# Substitutions in a nanobody directed at a ribosomal-protein-alanine N-acetyltransferase

The target was the ribosomal-protein-alanine N-acetyltransferase from Lishizhenia.

Target sequence: MIVKTTGPYKLLLLFPKDIHTLFKEQDKAYIMNFFGYSSEAEFEKLQRMHKEGMTTYRYSLALGVVQNEQGMTIGHTGYHIWNKDHRNAELFYSLKSDEYKRKGIMSSVVPLVLQVGFEHMKLHRVQARVAAWNTASIRLLEKLGFQKEGIHQQDYFYEGQFSDSICYSLLTEE

Starting nanobody, numbered sequentially along the chain: EVQLVESGGGVVQPGGSLRLSCVASRIPIRRTVMAWYRQTPGNQRDWLATINRGGNTNYADSVKGRFTVSRDNAKNTVYLQMNSLRPEDTALYYCRDVFYDYWGQGTLVTVSS

The predicted pose of the binder on its target:
């Protein structure tokens, strides 16, 4: 598990081994509180991934929680679809509630996730897919040096609507 | 200790040009993402431009087409070429190491008739 801090926020990144250890050593209530899960469905999804061994690239991930000063989980970030042979992964980030938005939280945290991706995970390429309507995420990726690669037509379904997503990438220098 | 040092600020008339430099020490800029920001009194720092490790660039809408960010890895230096300057470009200009969150002290640009 990798722990990093930025201002009042803490990032805790768990790899598959850390998730297996968590299920071995902790009960359901602890795990749900740690990830800030409020539904059985969220917990059951993670439990299924653990029980299935997390041995495929679909389950090869870095799953991060963002904690505030009080130790409460306020968001998630990290990598999924981690292909170790091709050294790429997809960045994700989200906040649990709209009340946390527009406070620069992910602007402060995502650089730490990128450091882990390039320096620890040895990624060559980090990609991100963003709904075309999500101007805040687009600006964040641009500030971080991501480059637009194209548009995936109607590949994102949200609140009863299909929308385009924009693919962004950032490469290592190696 | 890592240091970023901006230079090239000064006074220029509207429509004029300036080139800012940011020299980094104790960190190779080829390994990070570099950016330019500016700040006016009483306001937060505004993002202007970013250059990634591959030399690809992104610009804020307010400066797109007028400002150009570039880098020279051999000199460990990032540049901001500012053309068609306007009075509203008057600010303290900072360079930033985006991944490691280092900032320079800034260089003042004043655009006035």

All structures and effects described here came from computation, and none was measured in an experiment.

## The CDR loops

The first mutant combined R31Q and Y100F in the nanobody. R31, in CDR1, had only brushed target E173, while Y100, in CDR3, lay against target Q115 and hydrogen-bonded to target E119. Computed binding went down. Q31 made no lasting contact, F100 kept the packing but lost the hydrogen bond, and nanobody R53 lost its bond to the backbone of target L171. Removal of the tyrosine hydroxyl was a plausible cause, although the substitutions were not tested separately.

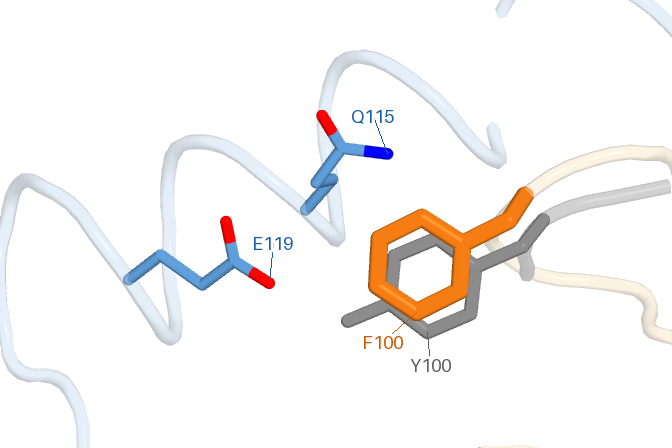
Y100F beside target Q115 and E119, with the old side chain in gray, the new one in orange and target residues in blue. In every panel, a dashed line is a polar contact in that particular model; the text follows the consensus of the predictions, so the two can differ.

T57S removed a methyl group from a CDR2 residue that grazed target Q147. The predicted effect was positive, and this mutant became the running best. Serine touched the target just as lightly, and nanobody N52 lost its packing against target L170, so the contacts did not explain the gain.

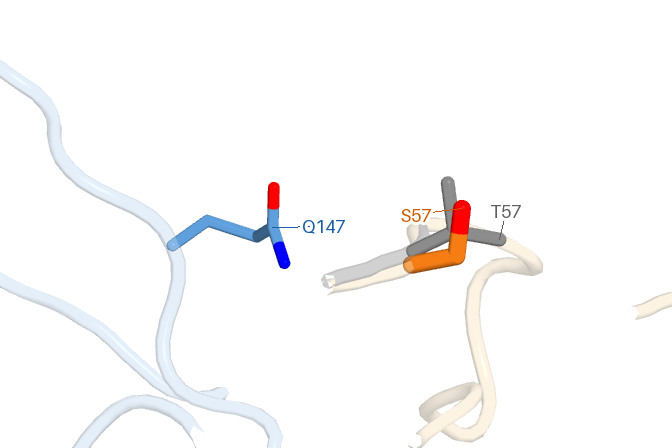
T57S beside target Q147.

## CDR1, CDR2 and the target segment from E142 to Q147

R30W was paired with N58Y. In the running best, R30 of CDR1 lightly touched target E173. N58 of CDR2 rested against target E142 and hydrogen-bonded to target Q147 and to the backbone of target E142 and F146. Computed binding fell steeply. The nanobody could no longer be placed reliably, leaving no new contacts to examine. A tyrosine ring may have been unable to reproduce the bonds of the small amide, but the tryptophan could also have contributed.

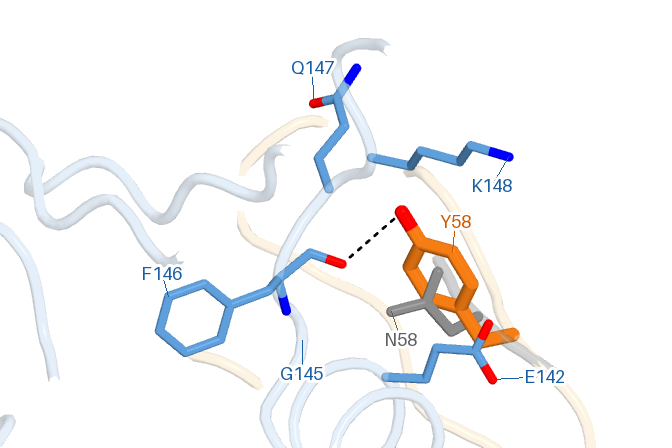
N58Y with target E142 and G145 to K148.

Another mutant joined N58Y to R53I. Besides the hydrogen-bonding asparagine, this replaced a CDR2 arginine that lay across target F118, T172 and E173 and bonded to the backbone of target L171. It was predicted to bind far worse, and no dependable complex emerged. Suspicion fell on the recurring N58Y, though it was never tested alone.

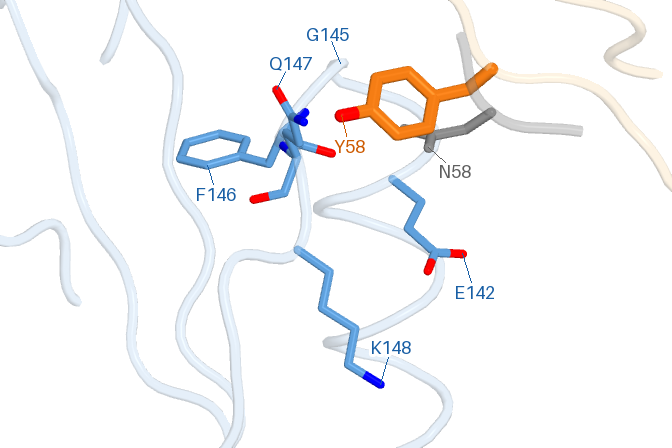
N58Y, from the mutant with R53I, near target E142, F146 and Q147.

V33Y and S57G altered residues in slight contact with the target: V33 of CDR1 with target L144, G145 and L170, and S57 with target Q147. The predicted effect was strongly negative. With the binding position uncertain, the cause remained open. Tyrosine might have overfilled the space available to valine, or glycine might have loosened CDR2.

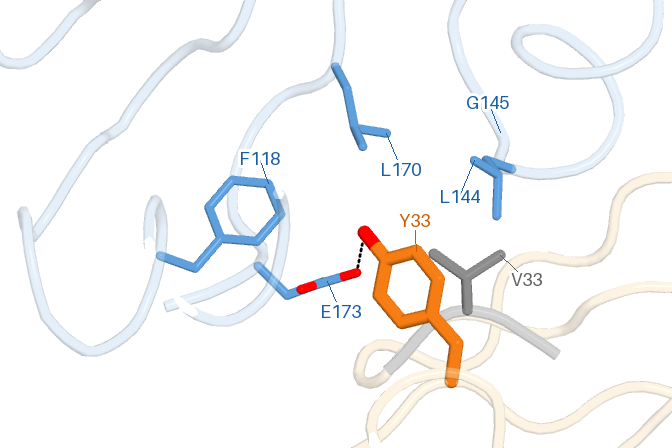
V33Y among target F118, L144, G145, L170 and E173.

N58H and F99L changed the asparagine bonded to target E142, F146 and Q147 together with a CDR3 phenylalanine. The ring of F99 sat against target L114, F118 and L170, and its backbone bonded to target Q115. This mutant was predicted to bind worse than the running best. H58 kept only the packing against target E142 and the bond to the backbone of target F146. L99 retained target L114 and Q115 but no longer packed against F118 or L170, and nanobody framework residue W47 lost contact with target E142. Either the thinner hydrogen bonding or the reduced hydrophobic coverage could have accounted for the decline.

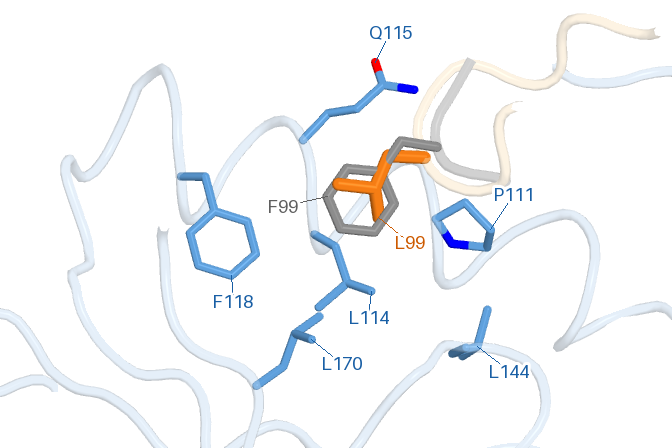
F99L among target P111, L114, Q115, F118, L144 and L170.

R30H with N58Q again replaced the arginine near target E173 and the asparagine bonded to the target backbone. A large drop in computed binding followed, with no trustworthy arrangement of the chains. Glutamine carries the same amide one methylene farther out, so the result suggested that reach mattered at position 58, although R30H could not be excluded.

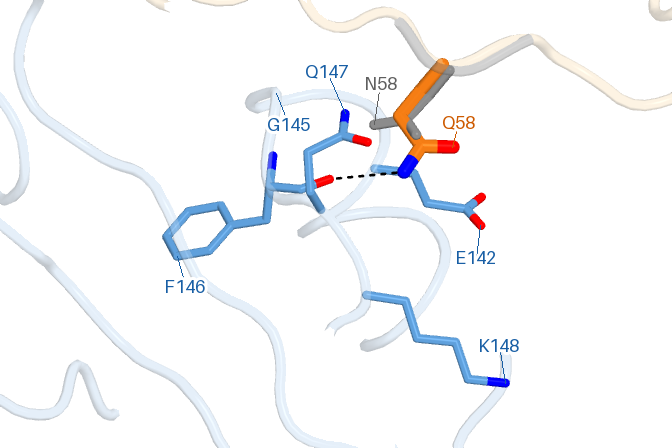
N58Q with target E142 and G145 to K148.

## The target's C-terminal tail and the surroundings of Q147

R31K and N56G were introduced together. R31 had skimmed target E173, and N56 of CDR2 had leaned on target Q147. Computed binding went up, and both substitutions joined T57S in the running best. K31 now packed against target E173, G56 scarcely reached target Q147, and nanobody N52 regained its contact with target L170. Lysine may have fitted better beside the acidic tail while keeping the positive charge, but this mutant alone could not assign the credit.

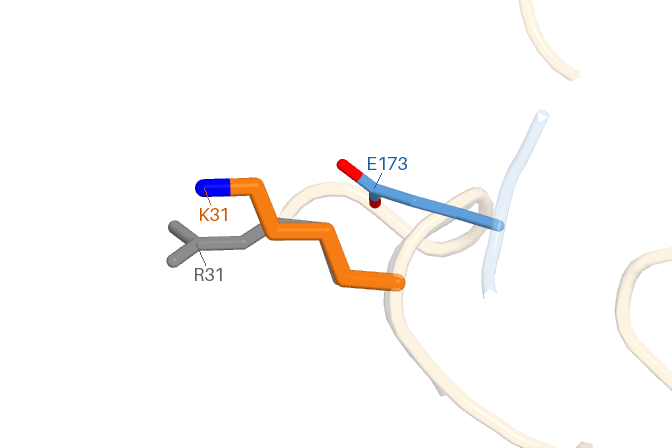
R31K beside target E173.

The next mutant carried R53I and G56N, replacing the arginine that spanned target F118 and L171 to E173 and the glycine near target Q147. Its predicted effect was negative. N56 packed against target Q147 once more, whereas I53 held target F118 and T172 but lost E173 and the bond to L171. Nanobody V98 also slipped off target L144. A short, branched isoleucine perhaps covered too little of the surface that arginine had reached.

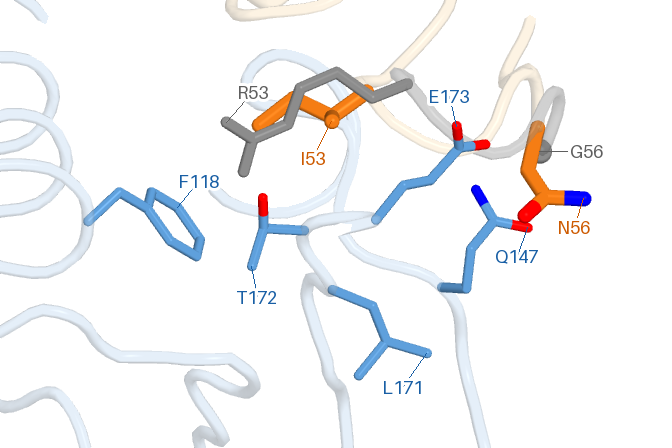
R53I and G56N with target F118, Q147 and L171 to E173.

N58D exchanged the amide that bonded to target E142, F146 and Q147 for a carboxylate of nearly the same shape. Computed binding dropped sharply. D58 still bonded to target Q147, but it lost the backbone bonds and held a negative charge against target E142. Charge repulsion and the loss of a hydrogen-bond donor were the likely reasons, and here the effect belonged to position 58 alone.

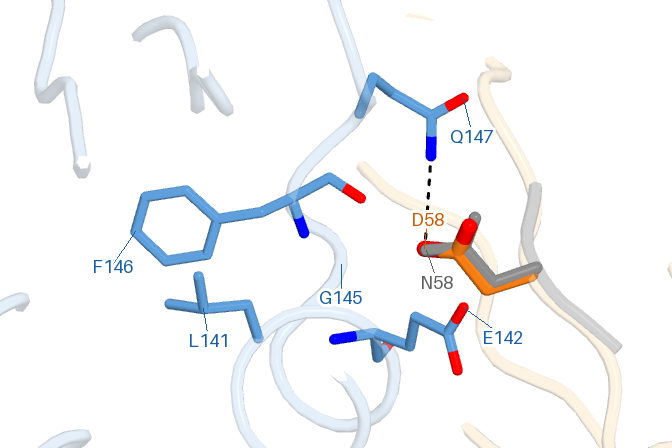
N58D among target L141, E142, G145, F146 and Q147.

S57Y put an aromatic ring in place of the serine that grazed target Q147. The mutant was predicted to bind worse. Y57 gained no firmer contact, and neighbouring nanobody N58 lost its bond to target Q147, suggesting that the added bulk had disturbed the local geometry.

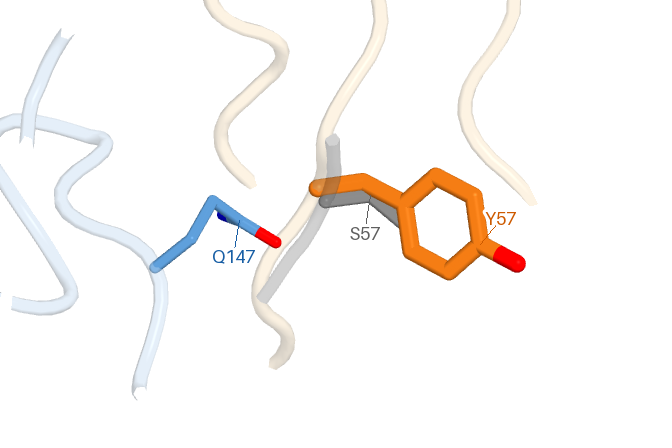
S57Y beside target Q147.

## The surface around target L144 and G145

Y59L was combined with V98Y. Y59 of CDR2 had no persistent contact with the target, while V98 of CDR3 rested on target L144. The predicted effect was negative and large. Y98 packed against target P111, K143 and L144 and bonded to the backbone of K143, and nanobody T50 and F99 gained packing against target G145 and Q115, respectively. However, F99 lost target L170 and its bond to target Q115, and nanobody R53 lost its bond to target L171. The large ring may have made its contacts at the expense of the surrounding fit, although Y59L could have acted indirectly.

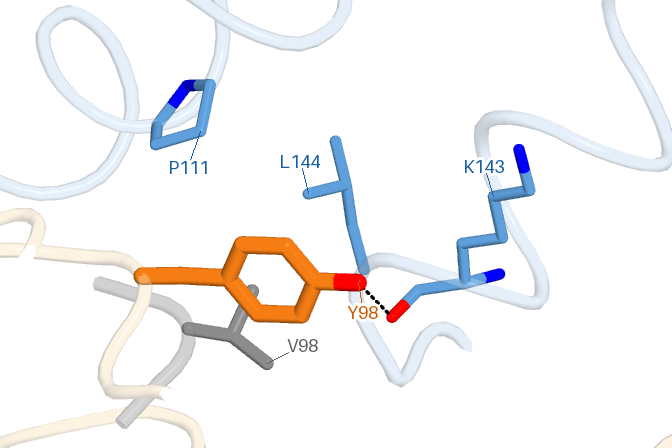
V98Y with target P111, K143 and L144.

N52K replaced a CDR2 asparagine that bonded to the backbone of target G145 and lay against both that glycine and target L170. Computed binding went far down, and the complex could not be modelled with confidence. A glycine lets a partner approach the backbone closely, and such a site probably left little room for a long, charged lysine.

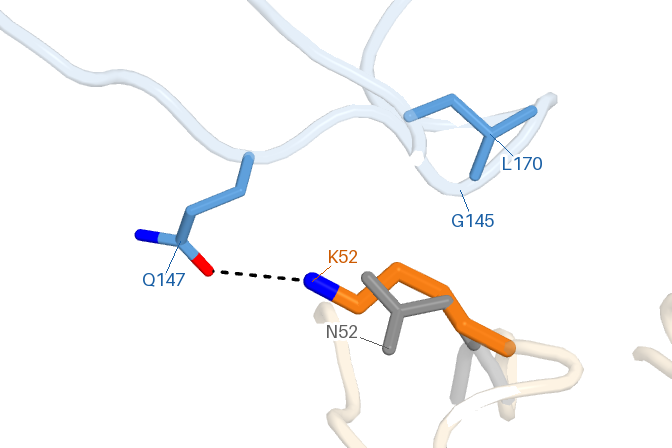
N52K with target G145, Q147 and L170.

A triple mutant introduced R30Y, G56E and V98I. The original residues had, respectively, brushed target E173, brushed target Q147 and packed against target L144. It was predicted to bind much worse. Y30 remained marginal, E56 lay against target Q147, and I98 only skimmed target P111, K143 and L144. Nanobody R53 switched its hydrogen bond from target L171 to T172, and framework R71 formed a salt bridge with target E174. Removing a positive charge and adding a negative one may have suited this glutamate-rich site poorly, but no single substitution could be blamed.

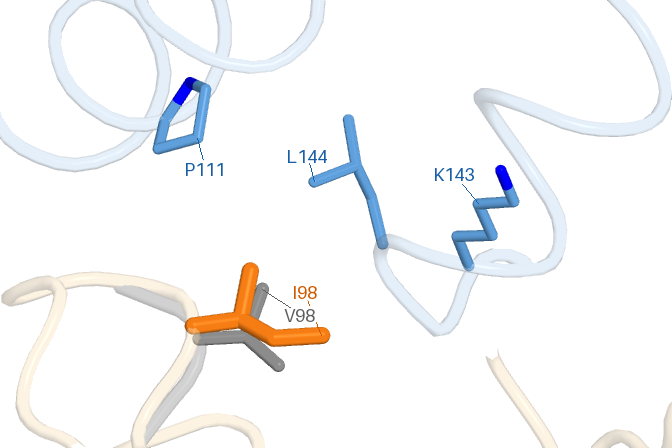
V98I with target P111, K143 and L144.

G56N alone restored asparagine where glycine had scarcely met target Q147. Computed binding was essentially unchanged, and the running best kept G56. N56 recovered its packing against target Q147, which evidently added little. By inference, R31K had supplied the earlier gain seen with N56G, and R53I had caused the loss seen with G56N.

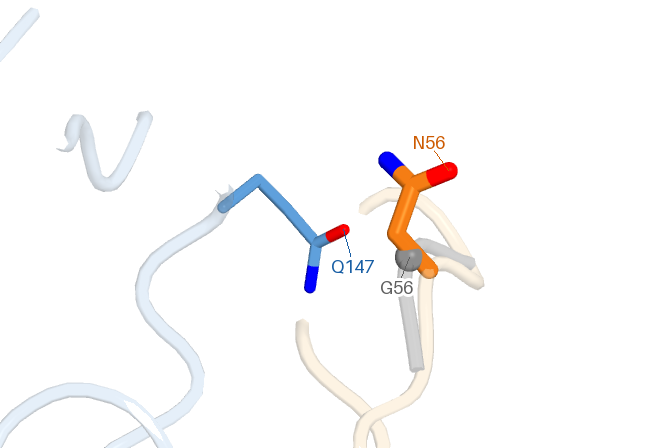
G56N beside target Q147.

## The target helices and the patch at F118 and L170

R53M, V98I and Y100H were made together. R53 had contacted target F118 and L171 to E173, V98 had rested on target L144, and Y100 had engaged target Q115 and E119. Computed binding rose, and all three entered the running best. M53 packed against target F118, L170 and T172, I98 met target P111, and H100 preserved the tyrosine's contacts, including the hydrogen bond. Elsewhere in the nanobody, R30 formed a salt bridge with target E174, V33 settled against target L170, and F99 traded its bond to target Q115 for packing.

Flexible methionine may have followed the hydrophobic patch better than isoleucine had at position 53, though the individual contributions were not isolated. The bond to target L171, lost in several poorer mutants, was absent here too and so appeared dispensable.

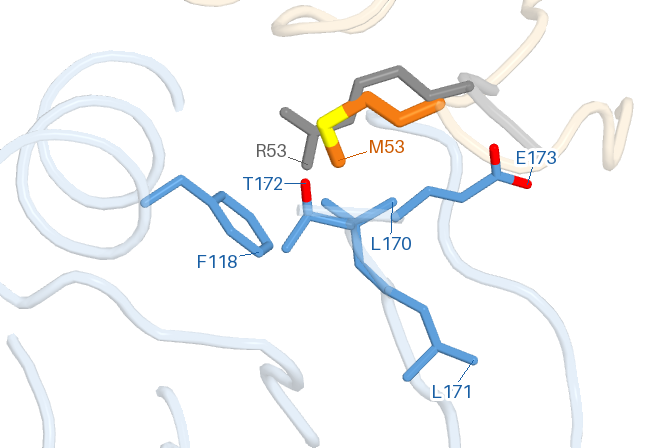
R53M with target F118 and L170 to E173.

T50D was paired with D101E. T50 of CDR2 had bonded to the backbone of target K143 and packed against target K143 and G145, whereas D101 of CDR3 had only grazed target T6. The mutant was predicted to bind far worse. The nanobody adopted a different position, with D50 faintly touching target T6 and S108 and E101 forming a salt bridge with target K4. The cost of burying a carboxylate against the target backbone may have displaced it, although D101E could have played a part.

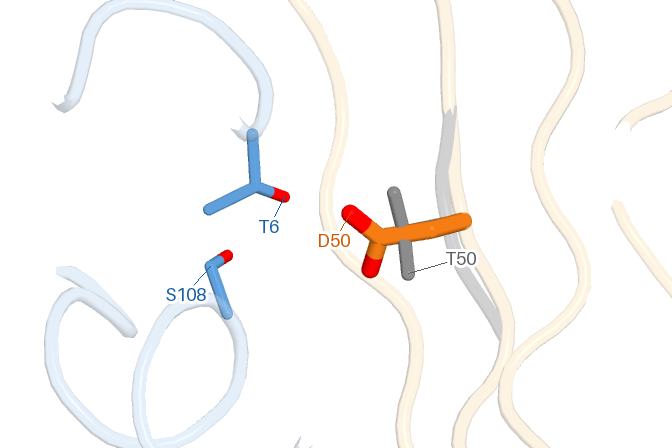
T50D near target T6 and S108, with the old nanobody superimposed on the new pose.

## The interface as a whole

The best design overall carried R31K, R53M, N56G, T57S, V98I and Y100H. It was predicted to bind far better than the starting nanobody, and its interface was modelled with confidence.

Final sequence: EVQLVESGGGVVQPGGSLRLSCVASRIPIRKTVMAWYRQTPGNQRDWLATINMGGGSNYADSVKGRFTVSRDNAKNTVYLQMNSLRPEDTALYYCRDIFHDYWGQGTLVTVSS

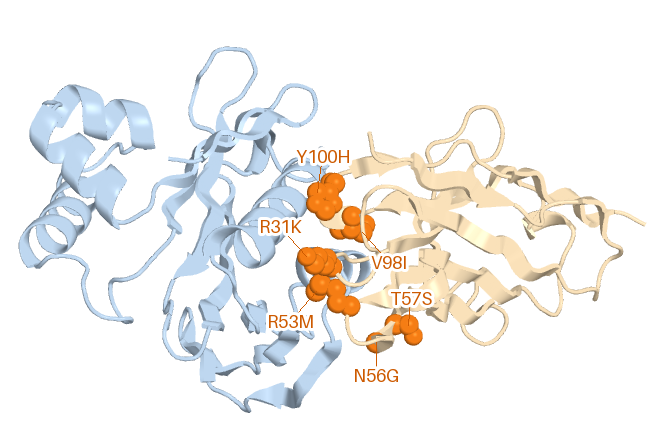
The final complex, with the target in pale blue, the nanobody in pale orange and side chains that differ from the start as orange spheres.

The predictions favored short, neutral, polar side chains where CDR2 met the target backbone from E142 to F146. Nanobody T50, N52 and N58 supplied these hydrogen bonds, with W47 packed against target K143 nearby, and every mutant that altered one of those three had lower computed binding. Against target L114, F118 and L170, the favored residues were hydrophobic: an aromatic ring at nanobody position 99, a flexible methionine at 53 and a small valine at 33. A modest aliphatic residue at 98 and a side chain at 100 able to hydrogen-bond to target E119 completed the contact with the helices.

Toward the edge, the predictions favored positive charges at nanobody positions 30 and 31, facing target E173 and E174, and serine at 57, while 56 accepted either glycine or asparagine. They argued most directly against aspartate at 58, lysine at 52, tyrosine at 57 and isoleucine at 53. Evidence from combined substitutions also weighed against an acid at 50, larger residues at 58 and tyrosine at 33 or 98.